# Mutating a minibinder against a phage PNKP phosphatase domain protein

The starting design is a 72-residue minibinder set against a polynucleotide kinase (PNKP) phosphatase domain-containing protein from Caudoviricetes.

Target: MSEYDPLAGRTIVPKRTGVIVDIDGTLCDVTSIRHYVLVPEGVEKDFDSFHRESVHCPPHQQTLDYIRNAVEDGHDIIFVSARKEKWRQPTELFIGKHMTGLQWFGPFMRANGDVRKDFEVKRDIHTHLSRWWNIVGAIDDNPSIIALWEELGIPVEIVPGWSNEAAAAYIQGDQ

Starting design: MVKIKVRVEKDGKTVNLELTPEQSQELQRKVLAKGRIYEDWIIKFFDAYDEVLENKEVTKESPNFRVEIRLE

This is the structural model for those sequences.
Amino acid sequence: MSEYDPLAGRTIVPKRTGVIVDIDGTLCDVTSIRHYVLVPEGVEKDFDSFHRESVHCPPHQQTLDYIRNAVEDGHDIIFVSARKEKWRQPTELFIGKHMTGLQWFGPFMRANGDVRKDFEVKRDIHTHLSRWWNIVGAIDDNPSIIALWEELGIPVEIVPGWSNEAAAAYIQGDQ
Amino acid sequence: MVKIKVRVEKDGKTVNLELTPEQSQELQRKVLAKGRIYEDWIIKFFDAYDEVLENKEVTKESPNFRVEIRLE
């Protein structure tokens, strides 16, 4: 027999739990397309081809397994990416290919004019999300983002990234 | 006991809803679900929800968007 709450009708609705899932280098194995952006000094990076071709990349199995476990634990799946909003459509297409039959949220992305570092963008997105979710985990490959999640007390699963040189250049966003 | 009445007019369509608190949270998550957090109407939709906690009734509007939220 449940106890009566004398303040019946004033119970705050609890937030759902959620996990944050990154795209590039995390859900999306970008090995086959890194050549568009990992180029010799003096050669212009081709981010347009990189993002357009990302829909053809395979997923990382580690990330699919993380998602499956999170769903089994009752967590919402929330995609967060530092990609600019102009790349929303190919990003949604890629997510949809790998989330068949599953509910997901997002992707929450960088505004087209936002030139801040990736961790600043994702910090703001996390602040917005925390109004509606209790964020209990994350998966990411980017060391600066991993450091952000650790700073915020969010358990983070690390996907091994590019080589250290490639990852460092990509993370700095100057390329 | 608490009911949340939401009227949304957007792009020529009108939706009227009477929601429990749980249903209202689910609606808010569904509006967020597309991740389009920089659009003006989405900002105003959530501003209305923030303000209605203090004001009992709030209206926000833009070109092609209007939301009225009322607590009962």

The binder's first helix lies across target V13, R16, F105, F108, W132 and W133. The following loop runs past target R88 and H128, and the second helix meets target R131 and W132.

All structures and binding effects here are computed, not measured. Each round mutates the running best and is compared with it.

## Round 1: K34G

Problem: Is binding preserved in the K34G variant?

Solution: Preserved and improved, the prediction says. Binder position 34, just after the first helix, makes a backbone hydrogen bond to target R88 with either residue. Glycine may ease the turn, and it removes a positive charge near that arginine. K34G is carried forward.

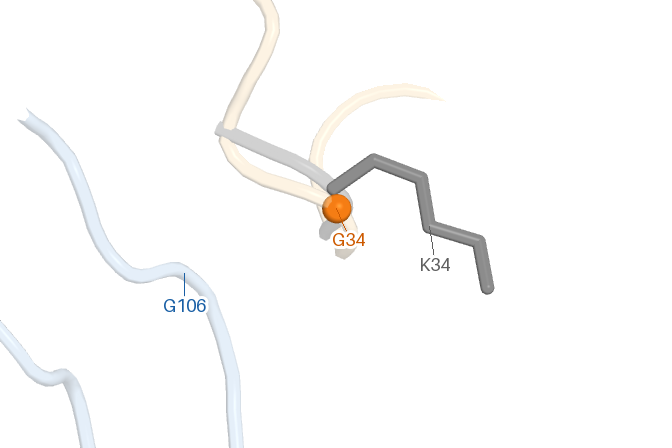
K34G beside target G106, with the old side chain in gray, the new in orange and target residues in blue. Throughout, dashed lines are the polar contacts of just the one model drawn; the text counts only contacts that most of the models share.

## Round 2: F46S

Problem: Rate F46S: helps, hurts, or neutral?

Solution: It hurts predicted binding badly. F46, in the binder's second helix, packs against target W132, and the serine variant cannot be placed with confidence. With its present neighbors, serine apparently cannot make up for the lost ring. F46 stays.

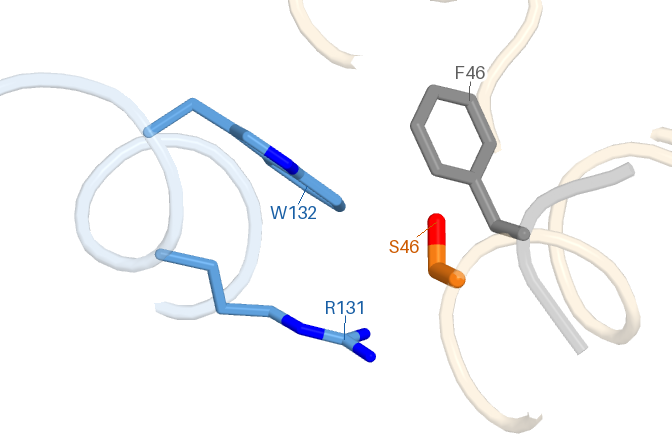
F46S with target R131 and W132.

## Round 3: I37R

Problem: Would you expect I37R to loosen the binder's hold?

Solution: Yes, the modelled hold loosens greatly. Binder loop residue I37 rests on target F108 and H128. Arginine keeps H128, reaches target I125 and forms a salt bridge with target D124, but leaves F108. The ion pair probably cannot repay the cost of putting a charge in a largely nonpolar site. I37 stays.

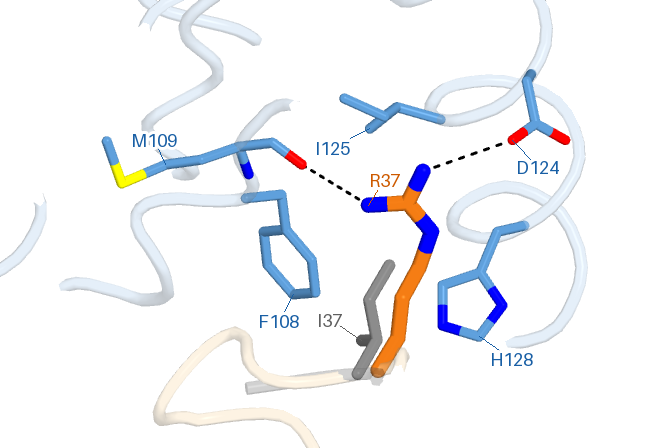
I37R with target F108, D124, I125 and H128.

## Round 4: Q28M

Problem: Does binding get worse or better with Q28M?

Solution: Better, by prediction. Both side chains reach from the binder's first helix to target W132, and binder Y49 now joins them there. Methionine's flexible, nonpolar chain likely suits the indole ring better than an amide does. Q28M is carried forward.

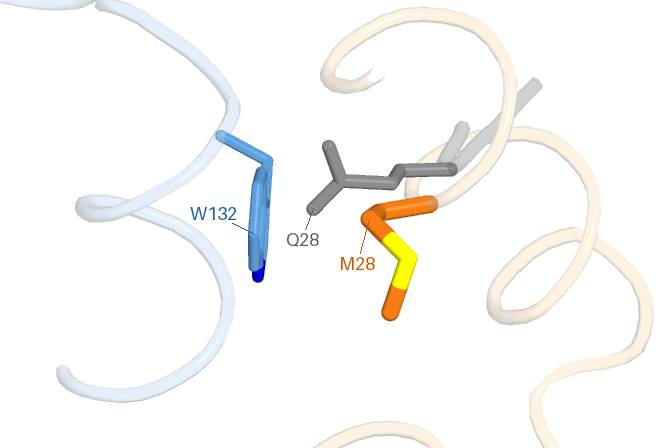
Q28M with target W132.

## Round 5: I43L/F46S/Y49L

Problem: Is binding preserved with I43L/F46S/Y49L?

Solution: Yes, and it is predicted to improve. All three lie in the binder's second helix. L43 grazes target H128, where isoleucine had no steady contact, and L49 takes over tyrosine's packing on target W132. S46 still touches W132 and adds hydrogen bonds to it and to target R131. Elsewhere, binder R36 loses a salt bridge to target E92.

F46S was very costly in round 2, so its effect evidently depends on its surroundings, which now include M28, L43 and L49. No single mutation can take the credit, and all three are carried forward.

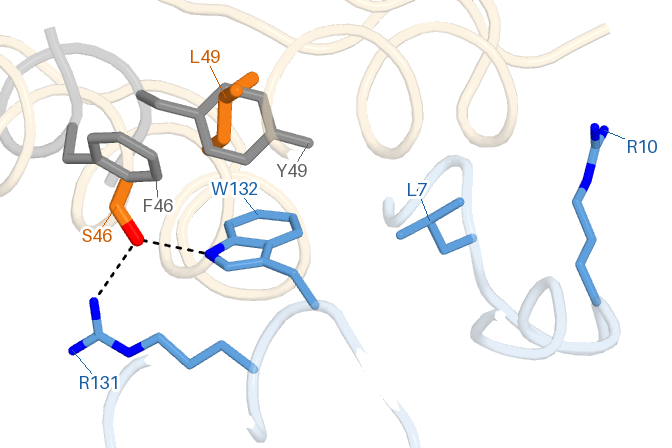
F46S and Y49L with target L7, R10, R131 and W132.

## Round 6: D50K

Problem: Does D50K help, hurt, or make no difference?

Solution: It is predicted to be neutral. In the running best, second-helix residue D50 only leans on target W132. Lysine keeps that contact, lies along target R131 and hydrogen-bonds to its backbone. Binder R29 and K56 each lose a hydrogen bond to the target, which may cancel the gain. D50 stays.

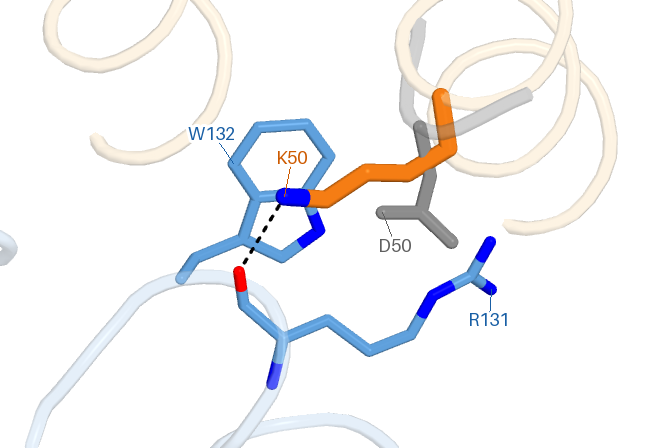
D50K with target R131 and W132.

## Round 7: L53F

Problem: Should L53F loosen the binder's hold?

Solution: No, the computed hold is about unchanged. L53, in the binder's second helix, packs against target L7, whereas phenylalanine only brushes it. Extra bulk seems to offer little at this edge of the interface. L53 stays.

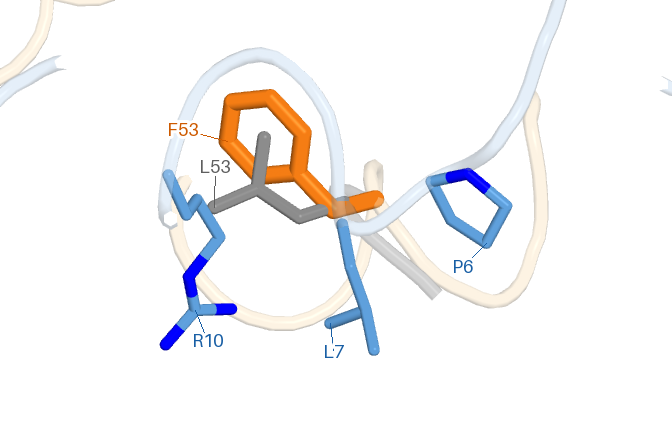
L53F with target P6, L7 and R10.

## Round 8: S46N

Problem: Is binding worse or better with S46N?

Solution: Much worse, the model suggests. Asparagine at this second-helix position still touches target W132 but loses serine's hydrogen bonds to both R131 and W132. Its longer amide probably cannot reproduce the hydroxyl's geometry, so polarity alone is not enough. S46 stays.

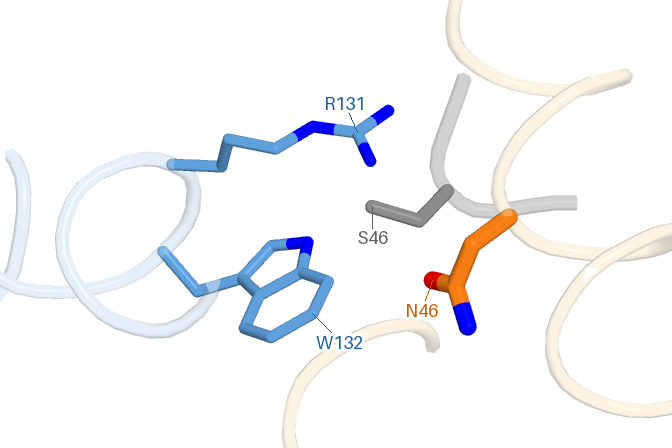
S46N with target R131 and W132.

## Round 9: A33K/G35R/I37E

Problem: Does binding survive A33K/G35R/I37E?

Solution: Predicted binding falls sharply, and no reliable pose emerges. In the running best, A33 ends the first helix against target F105 and G106. In the loop, G35 bonds through its backbone to target R88, and I37 covers target F108 and H128. Three new charges may be too much for this close-fitting stretch, though their effects cannot be separated. None is kept.

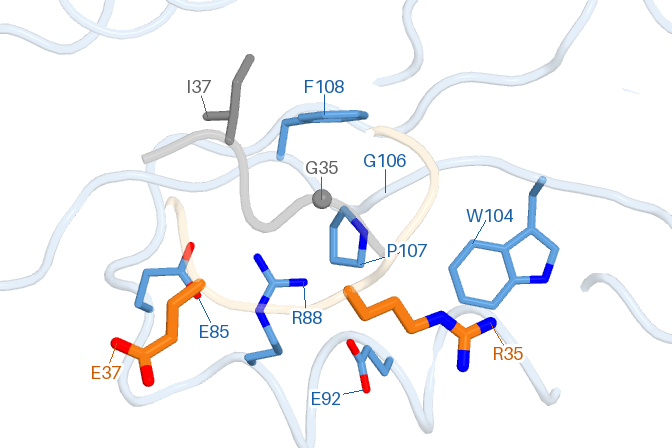
G35R and I37E, laid onto the earlier design's pose, with target E85, R88, G106 and F108.

## Round 10: Q25F/R29E/L32W

Problem: Rate Q25F/R29E/L32W: helps, hurts, or neutral?

Solution: It hurts severely in the prediction, leaving the binding position uncertain. All three are in the binder's first helix. Q25 had bonded to the backbone of target V13, R29 had lain on target R16 and W133, and L32 had nestled among target F108, W132 and W133. Tryptophan may overfill that site. Glutamate might seem a good partner for R16, but it shortens the side chain and removes R29's hydrogen bond donors for the W132 backbone. The cause is unresolved, and the set is dropped.

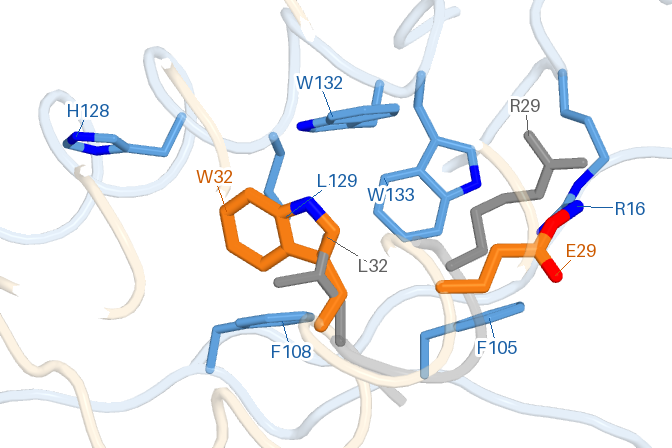
L32W and R29E with target R16, F108, W132 and W133.

## Round 11: M1A/R29Q/L49Q

Problem: Would you expect M1A/R29Q/L49Q to loosen the hold?

Solution: Yes, greatly by computation, with no dependable pose. The binder's terminal M1 only skims target R10, so the likelier causes are the loss of R29's long reach from the first helix and a polar replacement for second-helix L49 against target W132. The running best stands.

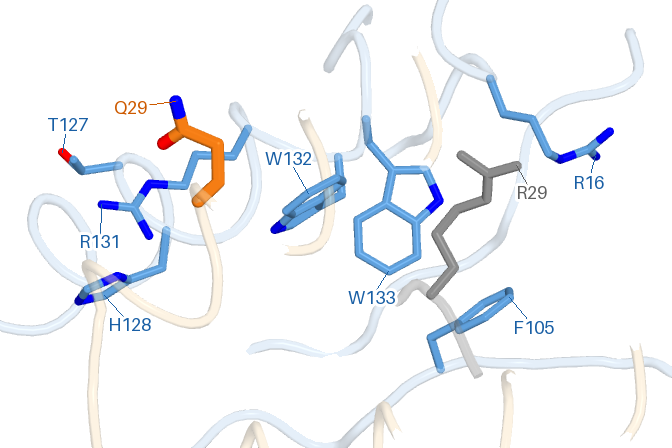
R29Q, laid onto the earlier design's pose, with target R16, W132 and W133.

## Round 12: R29K/R36S/I37V

Problem: Does binding get worse or better with R29K/R36S/I37V?

Solution: Far worse, according to the model, and the binder shifts. First-helix K29 gains a salt bridge to target D76 but loses arginine's bond to the W132 backbone. In the loop, S36 gives up the packing on target R88, and V37 keeps target H128 but loses F108. Relieving like-charge pairings with target R16 and R88 apparently does not offset the lost contacts. None is kept.

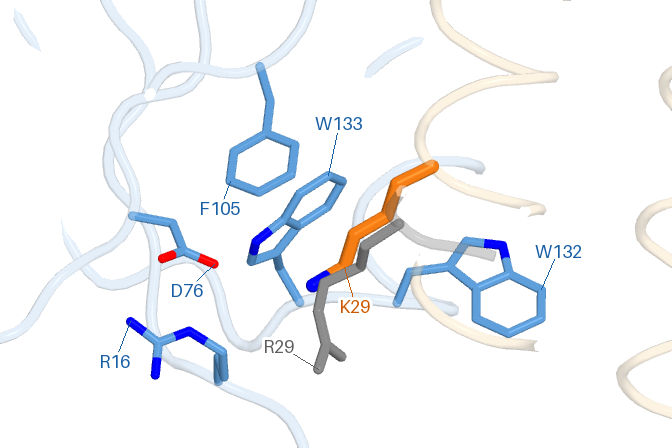
R29K with target R16, D76, F105, W132 and W133.

## Round 13: V2K/R29K/R36D

Problem: Is binding preserved with V2K/R29K/R36D?

Solution: No, it is predicted to drop steeply, and the pose is unresolved. Near the binder's N-terminus, V2 had touched target P6 and L7, a nonpolar patch that may not suit lysine. Aspartate at loop position 36 could in principle pair with target R88, yet it does not rescue this variant. Every set that replaces first-helix R29 has fared badly, though none isolates that change. The running best stands.

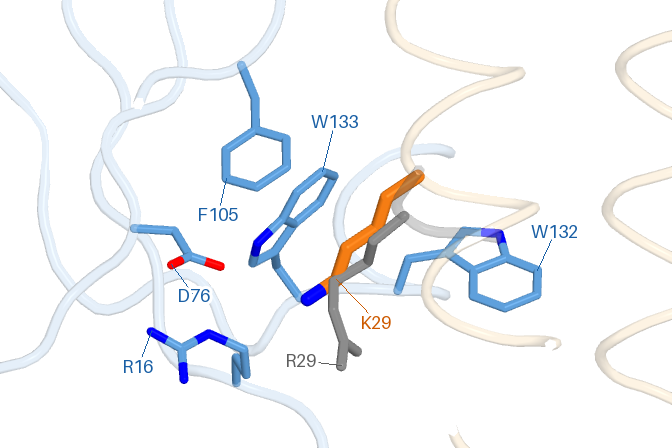
R29K with target R16, D76, F105, W132 and W133.

## Round 14: A33V/L49H/L71F

Problem: Does A33V/L49H/L71F help, hurt, or do neither?

Solution: It hurts predicted binding. First-helix V33 retains alanine's contacts with target F105 and G106. Second-helix H49 stays on target W132 and adds I12 and V13, while F71, in the binder's last strand, moves from target P6 to I12. Binder Q25 loses its bond to the target V13 backbone. That loss, or a more polar residue against W132, may outweigh the new contacts. The set is dropped.

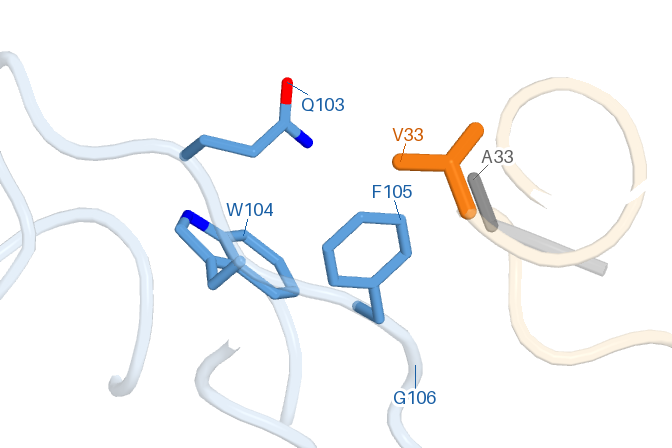
A33V with target Q103, W104, F105 and G106.

## Round 15: Q25F/I37L/D50K

Problem: Would you expect Q25F/I37L/D50K to loosen the hold?

Solution: No, it is predicted to tighten. First-helix F25 trades the hydrogen bond to target V13 for packing across V13 and K15, while still touching W132. Loop residue L37 keeps target F108 and H128 and adds I125. Second-helix K50 stays on target W132 and adds R131.

D50K alone was neutral, so broader nonpolar coverage at 25 and 37 is a plausible explanation, though neither is tested alone. The result also suggests that Q25F was not solely responsible in round 10. All three are carried forward.

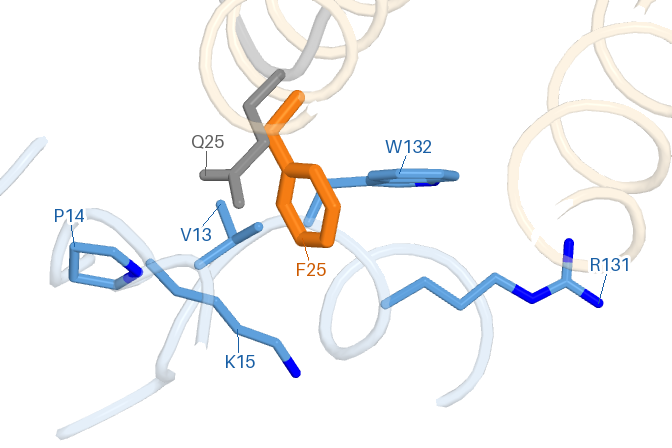
Q25F with target V13, P14, K15, R131 and W132.

## Round 16: K56L

Problem: Is binding worse or better with K56L?

Solution: Much worse, in the prediction. Neither residue at this binder loop position touches the target steadily, so local contacts do not explain the drop. Farther away, binder V2 leaves target L7, and binder Y38 leaves target D124 and I125 for E85, hinting at an indirect effect. K56 stays.

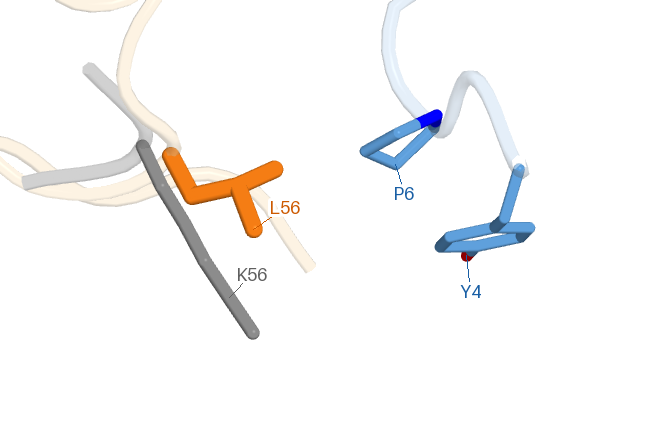
K56L with target Y4 and P6.

## The final design

The overall best is the round 15 design, Q25F/Q28M/K34G/I37L/I43L/F46S/Y49L/D50K. It is predicted to bind far better than the start, with a confidently modelled interface.

Final design: MVKIKVRVEKDGKTVNLELTPEQSFELMRKVLAGGRLYEDWILKFSDALKEVLENKEVTKESPNFRVEIRLE

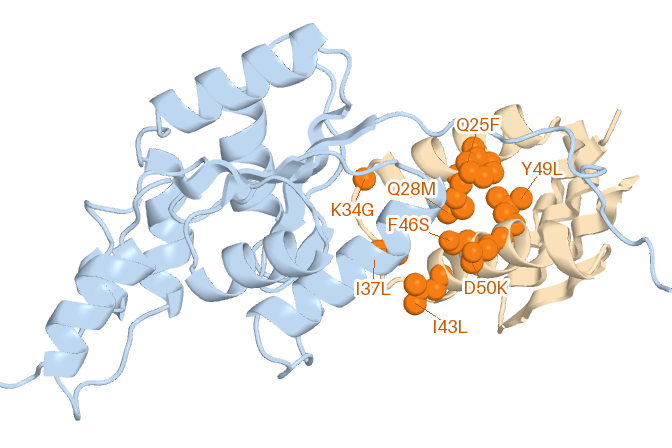
The final complex, with the target in pale blue, the binder in pale orange and side chains that differ from the start as orange spheres.

## What this target wants

The predictions favor a binder that surrounds target W132 with nonpolar side chains, here F25, M28, L32 and L49. Beside them, serine at 46 hydrogen-bonds to target R131 and W132, though it is favored only with suitable neighbors. Binder D47 adds a salt bridge to R131.

In the loop, the predictions favor glycine at 34 and 35, whose backbones bond to target R88, and leucine or isoleucine at 37 to cover target F108 and H128. Binder Y38 contacts target D124 and I125. The best designs also retain a small A33 and arginines at 29 and 36, despite nearby positive charges on the target.

The models argue against arginine at 37, asparagine at 46 and leucine at 56, and less directly against polar residues at 49 or replacing R29. Above all, they discourage giving up close packing for a new salt bridge.